# A nanobody against a bacterial methylated-DNA–protein-cysteine methyltransferase

The starting design was a 118-residue nanobody set against two loops and a helix of a bacterial methylated-DNA–protein-cysteine methyltransferase, a DNA repair protein.

Target: MSLVEKKINTLIGTIYIVASETGLKSVGWEKSKNLAKHTSTLKDQPKSVQELLLETEKQLNEFFSGTRKTFDLPLDPEGTLFQKKVWKQLSRIPFGTTKSYKDIATAINNAKAYRAVGSANGKNPICIIIPCHRVIAADGSIGGYSGGLHYKKKLLKMEASK

Starting nanobody: QVQLVESGGGLVQAGGSLRLSCAASRSISNILIMGWYRQAPGKQRELVADIENDGTTDYADSVKGRFTIARDNAKNTAYLQMNSLKPEDTAVYYCNALVGSGGLQSLWGQGTQVTVSS

Modelled complex:
């Protein structure tokens, strides 16, 4: 199946979303180099993929405007079994809250794996929607973020203001 | 309720210096970021500088090299040293804290006026 990338401009920056007929594959701050095959205009894609990309854009805009706090989108991220366990737990972190890497490791029943949790968090292919920005270090350090710390700080500040 | 209290504002001639302080009215755990914003008449509030719990700093381009932010985590206090002040720095300066305890909260001070005369 073809992967389709759409560039969207948002209040906090330019976002690239990638979908297929199986669901949303990625959301990120940089154009995908490895998913660009068969990239075409939206109208050249199956209707289901067109509808998913438009709905994703709508929900992201609602999120940035403050009218949406949760997402309802079919997700199909690629990763290892461990990574998918971590990303599932990230998805349970409520809007406006944070968890530590140790909290996530405990939630997947592997309390000693907090370094591996940090690595999996950083490899989250679907930023914002899988809220990896809501994970911080236990000592209160913000930590790293895919696409840059600037975006992590913007997301956290936005969620604090409701 | 916890309040942030700014001090150190005032009137200064161009080229002068001021040091702003911002302290929480009570002890707060888990302050992730402290920082300073400013708002000049007729303009939007803009970030001046912020500092994370680990000391990582960020500055607006317009103040780089002239302003220095510091933080005393034990006292929940942030400081903004403002050197080489220009009339364009005239604004109300607001302290901000992003707190992670019990949920994300953004706390604001009431502001302190900084006026730089030519």
């Amino acid at each position: 199946m073809s992967l389709v990338e759409k560039k969207i401009n948002t209040l906090i920056g330019t976002i690239y979303i990638v979908a297929s007929e199986t669901g949303l594959k990625s959301v990120g701050w940089e154009k995908s180099k490895n998913l660009a095959k068969h990239t075409s205009t939206l109208k050249d894609q199956p209707k289901s993929v067109q509808e998913l990309l438009l709905e994703t854009e709508k929900q992201l805009n609602e999120f940035f405007s403050g009218t949406r706090k949760t997402f309802d989108l079919p997700l199909d991220p690629e990763g290892t079994l461990f990574q998918k366990k971590v990303w599932k737990q990230l998805s349970r972190i409520p809007f406006g809250t944070t968890k530590s890497y140790k909290d996530i490791a405990t939630a997947i029943n592997n309390a000693k794996a907090y370094r591996a949790v940090g690595s999996a968090n950083g490899k989250n292919p679907i930023c914002i929607i899988i809220p990896c920005h809501r994970v911080i270090a236990a000592d209160g350090s913000i930590g790293g973020y895919s696409g840059g710390l600037h975006y992590k700080k913007k997301l956290l500040k936005m969620e604090a203001s409701k | 309720q916890v309040q942030l209290v700014e001090s150190g504002g005032g009137l200064v001639q161009a080229g002068g210096s001021l040091r702003l302080s911002c302290a929480a009215s009570r002890s707060i755990s888990n302050i992730l970021i402290m920082g300073w914003y400013r708002q000049a008449p007729g303009k939007q509030r803009e970030l001046v500088a912020d500092i994370e719990n680990d000391g990582t700093t960020d500055y607006a381009d317009s103040v780089k090299g002239r302003f220095t932010i510091a933080r005393d985590n034990a006292k929940n206090t942030a400081y903004l040293q403002m050197n080489s002040l220009k009339p364009e720095d005239t604004a109300v300066y607001y302290c901000n804290a992003l707190v992670g305890s019990g949920g994300l909260q953004s706390l604001w001070g009431q502001g302190t006026q900084v006026t730089v005369s030519s």

Numbering runs sequentially along each chain rather than by an antibody scheme. All structures were predicted, and every effect came from comparing modelled interfaces, not from measurement.

In the binder's CDR1, L32 rested on target I136, G140 and I142, and I33 on target I142 and K153. From CDR2, D50 formed salt bridges with target K153 and K157, and D58 with K153, while framework Y37 hydrogen-bonded to K157. In CDR3, L104 nestled among target G96, T98, L156 and A160. Each design added swaps to the best binder so far, called the working design.

## The edge of CDR2 and the CDR3 loop

With D58E and G103I, binding was predicted to improve greatly. The longer E58 kept the salt bridge to target K153, I103 only brushed target G96 and T97, and binder G102 gained a backbone-to-backbone hydrogen bond with target T98. Better reach or a steadier CDR3 may have helped, but the swaps were not tested apart. This became the working design.

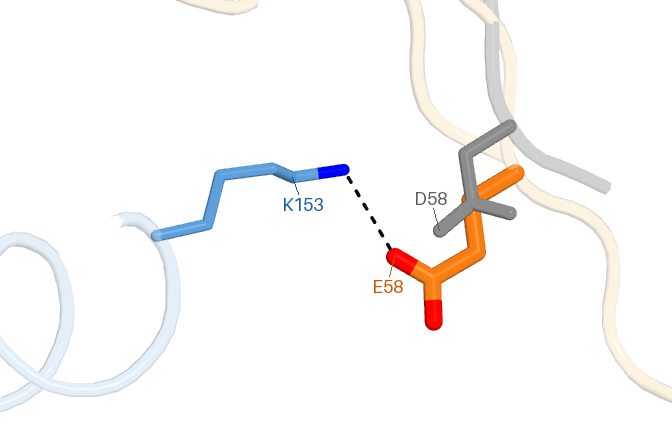
D58E beside target K153, with the old side chain gray, the new one orange and target residues blue. Only one of the repeated predictions is pictured each time, with dashes for its possible hydrogen bonds; the text goes by what most predictions agree on, which may be fewer bonds.

Following L32R and G102F, the modelled binder bound far more weakly. R32 hydrogen-bonded to the backbone of target G140 but gave up leucine's packing on I136 and I142, a nonpolar patch that probably suits a charge poorly. F102 kept the backbone bond to target T98 and leaned on T97, while binder L104 lost its packing on target G96.

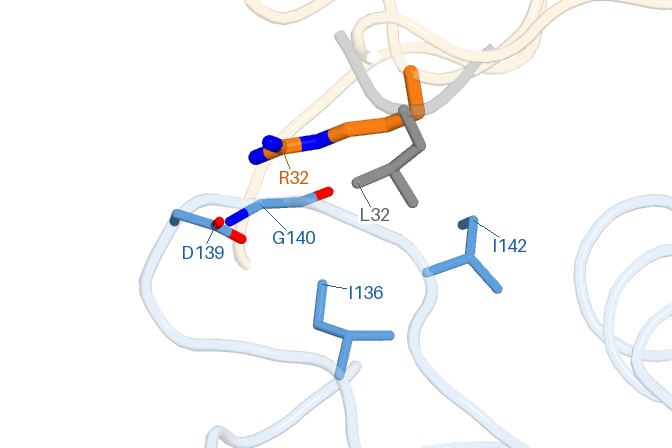
L32R with target I136, D139, G140 and I142.

Introducing G102Q and L104F sharply decreased predicted affinity. The model could not place this binder reliably, so no new contacts could be read. The swaps altered both the glycine bonded to target T98 and the leucine lodged between the target's loop and helix, where a ring may be too bulky.

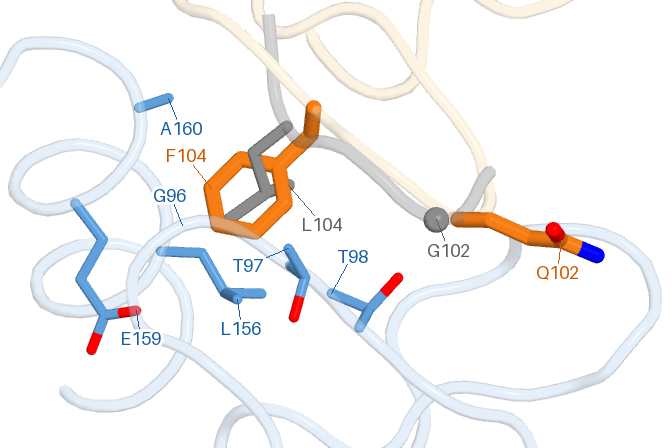
L104F and G102Q with target G96, T97, T98, L156, E159 and A160.

The D54G and Q105T variant was predicted to be a stronger binder than the working design. Position 54 had no consistent target contact before or after, and T105 merely grazed target A160 and S161. Elsewhere, binder T56 settled on target L149 and binder E52 left target I142. The direct contacts did not explain the gain. Both swaps were carried forward.

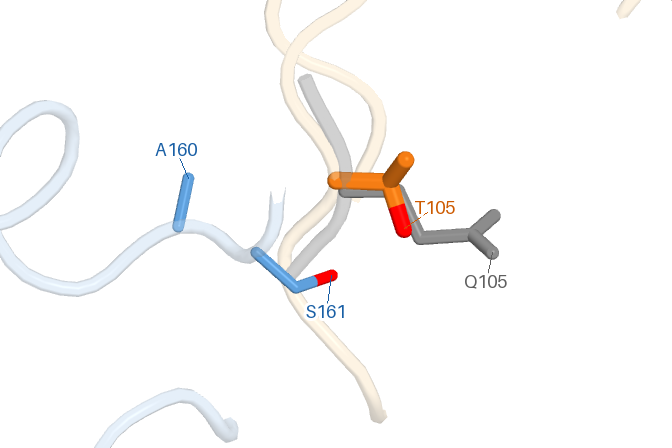
Q105T near target A160 and S161.

D50A with L104W made the binder much worse in the prediction, and no dependable pose emerged. Alanine could not reproduce D50's salt bridges to target K153 and K157, and tryptophan may have overfilled the leucine's site. Either could have been responsible.

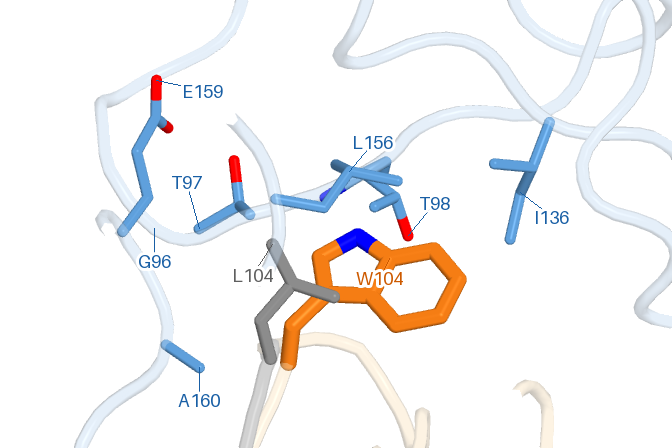
L104W, laid onto the earlier design's pose, with target G96, T97, T98, I136, L156, E159 and A160.

## CDR1 and the target loop around I142

For L32Y with I103V, predicted affinity stayed about level. Y32 preserved leucine's packing on target I136, G140 and I142 and added a hydrogen bond to target T98, suggesting room for a ring here. V103, like isoleucine, hardly met the target. The working design was unchanged.

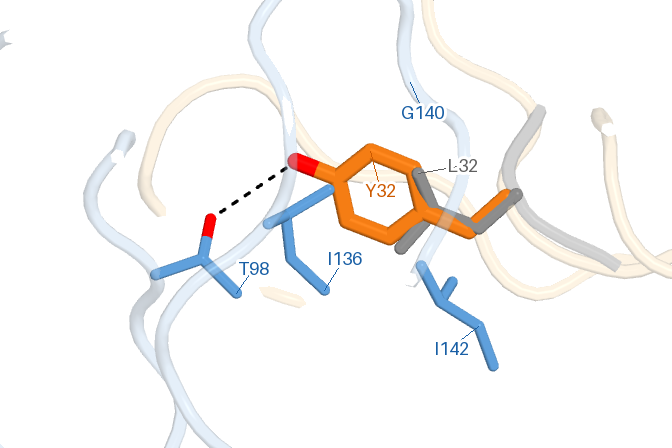
L32Y with target T98, I136, G140 and I142.

With L32Q and G102N, binding was expected to be badly compromised. The polar Q32 kept only target G140 of leucine's three partners. N102 retained the backbone bond to target T98, but binder T56 and L98 came away from target L149 and L156. As with arginine, lost nonpolar packing at 32 was a plausible cause, though G102 had again been replaced too.

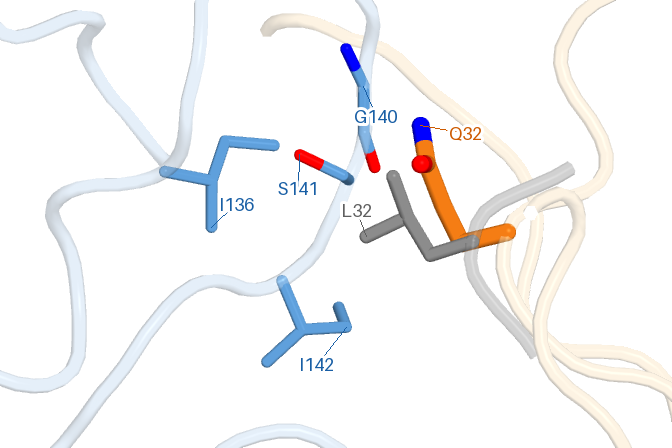
L32Q with target I136, G140, S141 and I142.

After I33P and I103V, predicted binding was far weaker. P33 still touched target K153 and K157 but no longer reached I142, while V103 made the same light contacts as isoleucine. Since I103V had appeared in a neutral design, proline was the likelier cause, perhaps through lost packing or its constrained backbone.

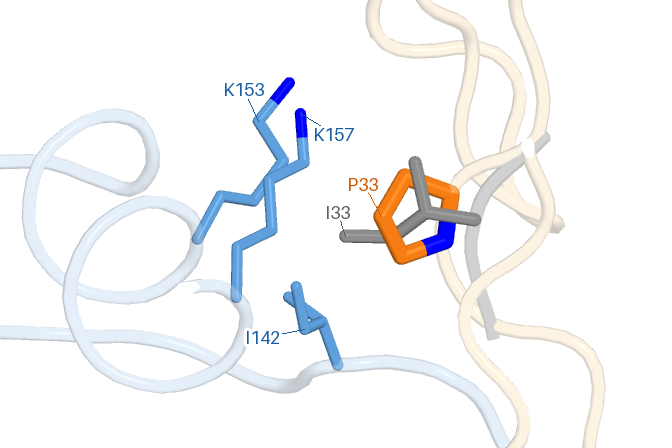
I33P with target I142, K153 and K157.

## CDR2 and the flanks of CDR3

Introducing D50P and G100N lowered the computed affinity. P50 lost both lysine salt bridges and only skimmed target K157, although binder E52 took up a bridge to target K153. N100 gained a hydrogen bond and packing with target T98, where glycine had merely brushed I136. These additions apparently did not offset the losses, which included binder N53's bond to the backbone of target D139.

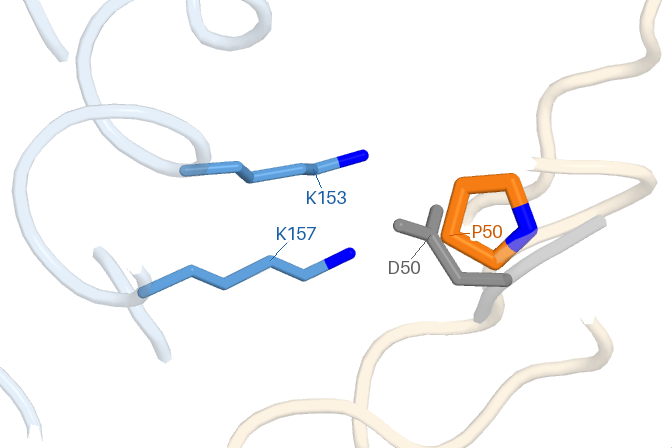
D50P beside target K153 and K157.

The N53K and G100S variant bound more strongly in the model than the working design. K53 kept asparagine's hydrogen bond to the backbone of target D139 and its packing on G140, and also lay against D139, whose negative charge may favor lysine. S100 added a hydrogen bond to target T98, and binder E52 regained target I142, bonding to its backbone. Both swaps joined the working design, with neither singled out.

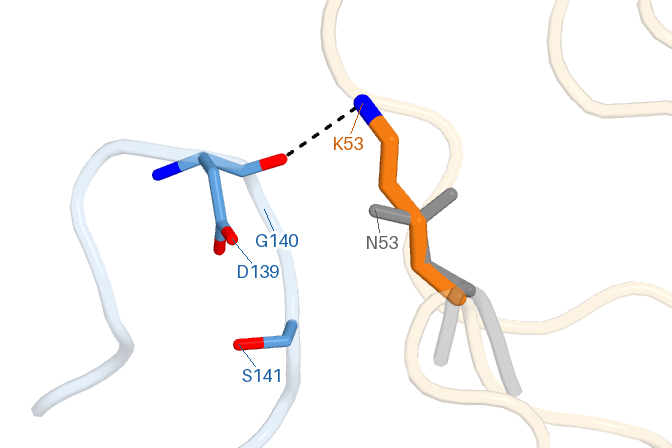
N53K with target D139, G140 and S141.

Together, I103S and S106Y made the predicted binding worse. S103 remained at the fringe, near target G96 and T97. Y106 kept serine's backbone bond to target S161 and added packing on K157, A160 and K162, while binder D50 lost its packing on target K153. The larger contact surface brought no net benefit, and the contacts left the reason unclear.

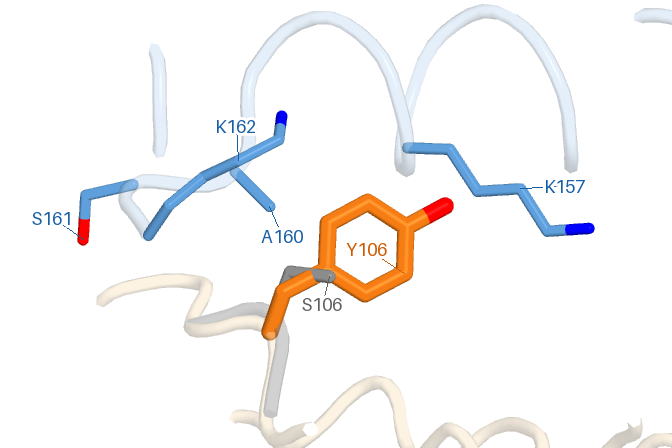
S106Y with target K157, A160, S161 and K162.

E52T with K53R gave roughly the same predicted affinity. T52 still rested on target I142 but lost the bond to its backbone, and binder L32 slipped off that residue. R53 preserved the positive charge and the bond to target D139's backbone, which may explain the tolerance. Neither swap was kept.

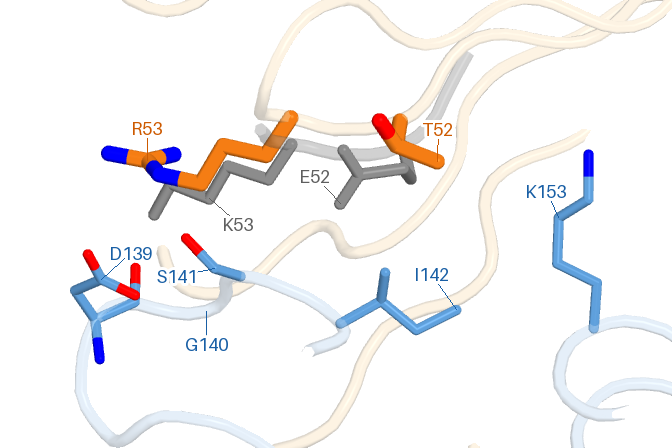
K53R and E52T with target D139, G140, S141, I142 and K153.

## The binder's leucines and charged side chains

With L32F and L104Y, binding would probably have suffered severely. No trustworthy pose was found. L104 had combined close packing with backbone bonds to target G96 and S161, an arrangement a ring might disrupt. Because tyrosine had been accommodated at 32, suspicion fell mainly on 104.

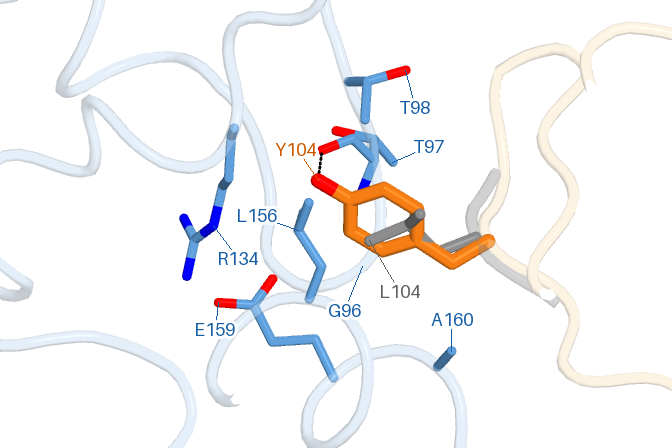
L104Y with target G96, T97, T98, R134, L156, E159 and A160.

Following L32K and L104F, the binder was predicted to bind far more weakly, again without a settled pose. Lysine put a charge in place of the leucine that had covered target I136 and I142, and phenylalanine enlarged position 104. Every design with an aromatic there had fared this way, although each carried a second swap.

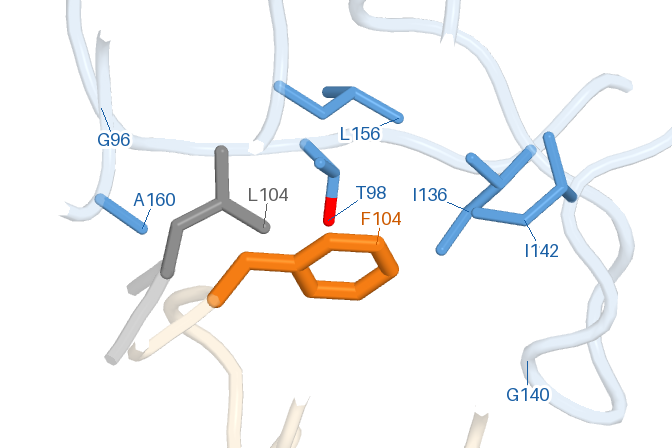
L104F with target G96, T98, I136, G140, I142, L156 and A160.

Introducing D50N and E58Q cut predicted affinity steeply. N50 traded two salt bridges for a hydrogen bond to target K153. Q58 lost its bridge to that lysine and its hydrogen bond and packing with target H150. Binder E52 picked up a bridge to target K153, evidently not enough. Since these amides nearly match the acids in shape, the result pointed to charge.

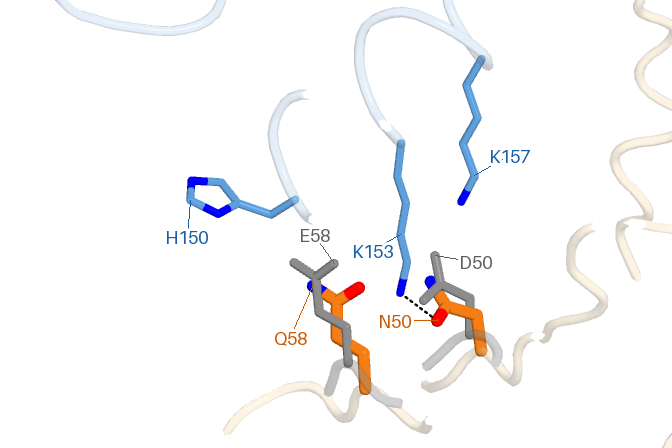
E58Q and D50N with target H150, K153 and K157.

The K53E and G102S variant was a much weaker binder than the working design in the model. E53 lost the bond to target D139's backbone and scarcely reached G140 and S141, perhaps repelled by the aspartate. S102 lost glycine's backbone bond to target T98. Both losses could have contributed.

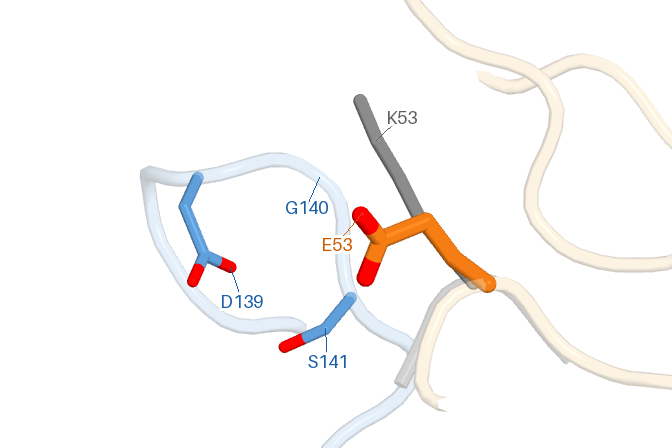
K53E with target D139, G140 and S141.

## What the target wants from a binder

The best design overall carried N53K, D54G, D58E, G100S, G103I and Q105T. It was predicted to bind far better than the start, with a confidently modelled interface.

Final nanobody: QVQLVESGGGLVQAGGSLRLSCAASRSISNILIMGWYRQAPGKQRELVADIEKGGTTEYADSVKGRFTIARDNAKNTAYLQMNSLKPEDTAVYYCNALVSSGILTSLWGQGTQVTVSS

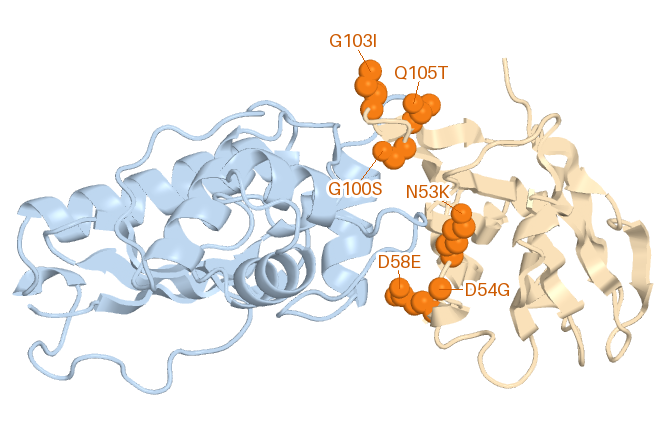
The final complex, with the target pale blue, the binder pale orange and side chains that differ from the start as orange spheres.

The predictions favored acids at binder 50 and 58, facing target K153 and K157, and nonpolar packing from binder 32 and 33 onto the target loop around I142. Leucine or tyrosine served at 32, and isoleucine at 33. Beside target D139, they favored lysine or arginine at binder 53. In CDR3 they favored leucine at 104, between the target's loop and helix, glycine at 102 and serine at 100, both bonded to target T98.

Designs were predicted to suffer when they had an aromatic at binder 104, any tested replacement of G102 or D50, a charged or amide side chain at 32, proline at 33, or an acid at 53. All swaps came in pairs, so these single-position preferences remain inferences.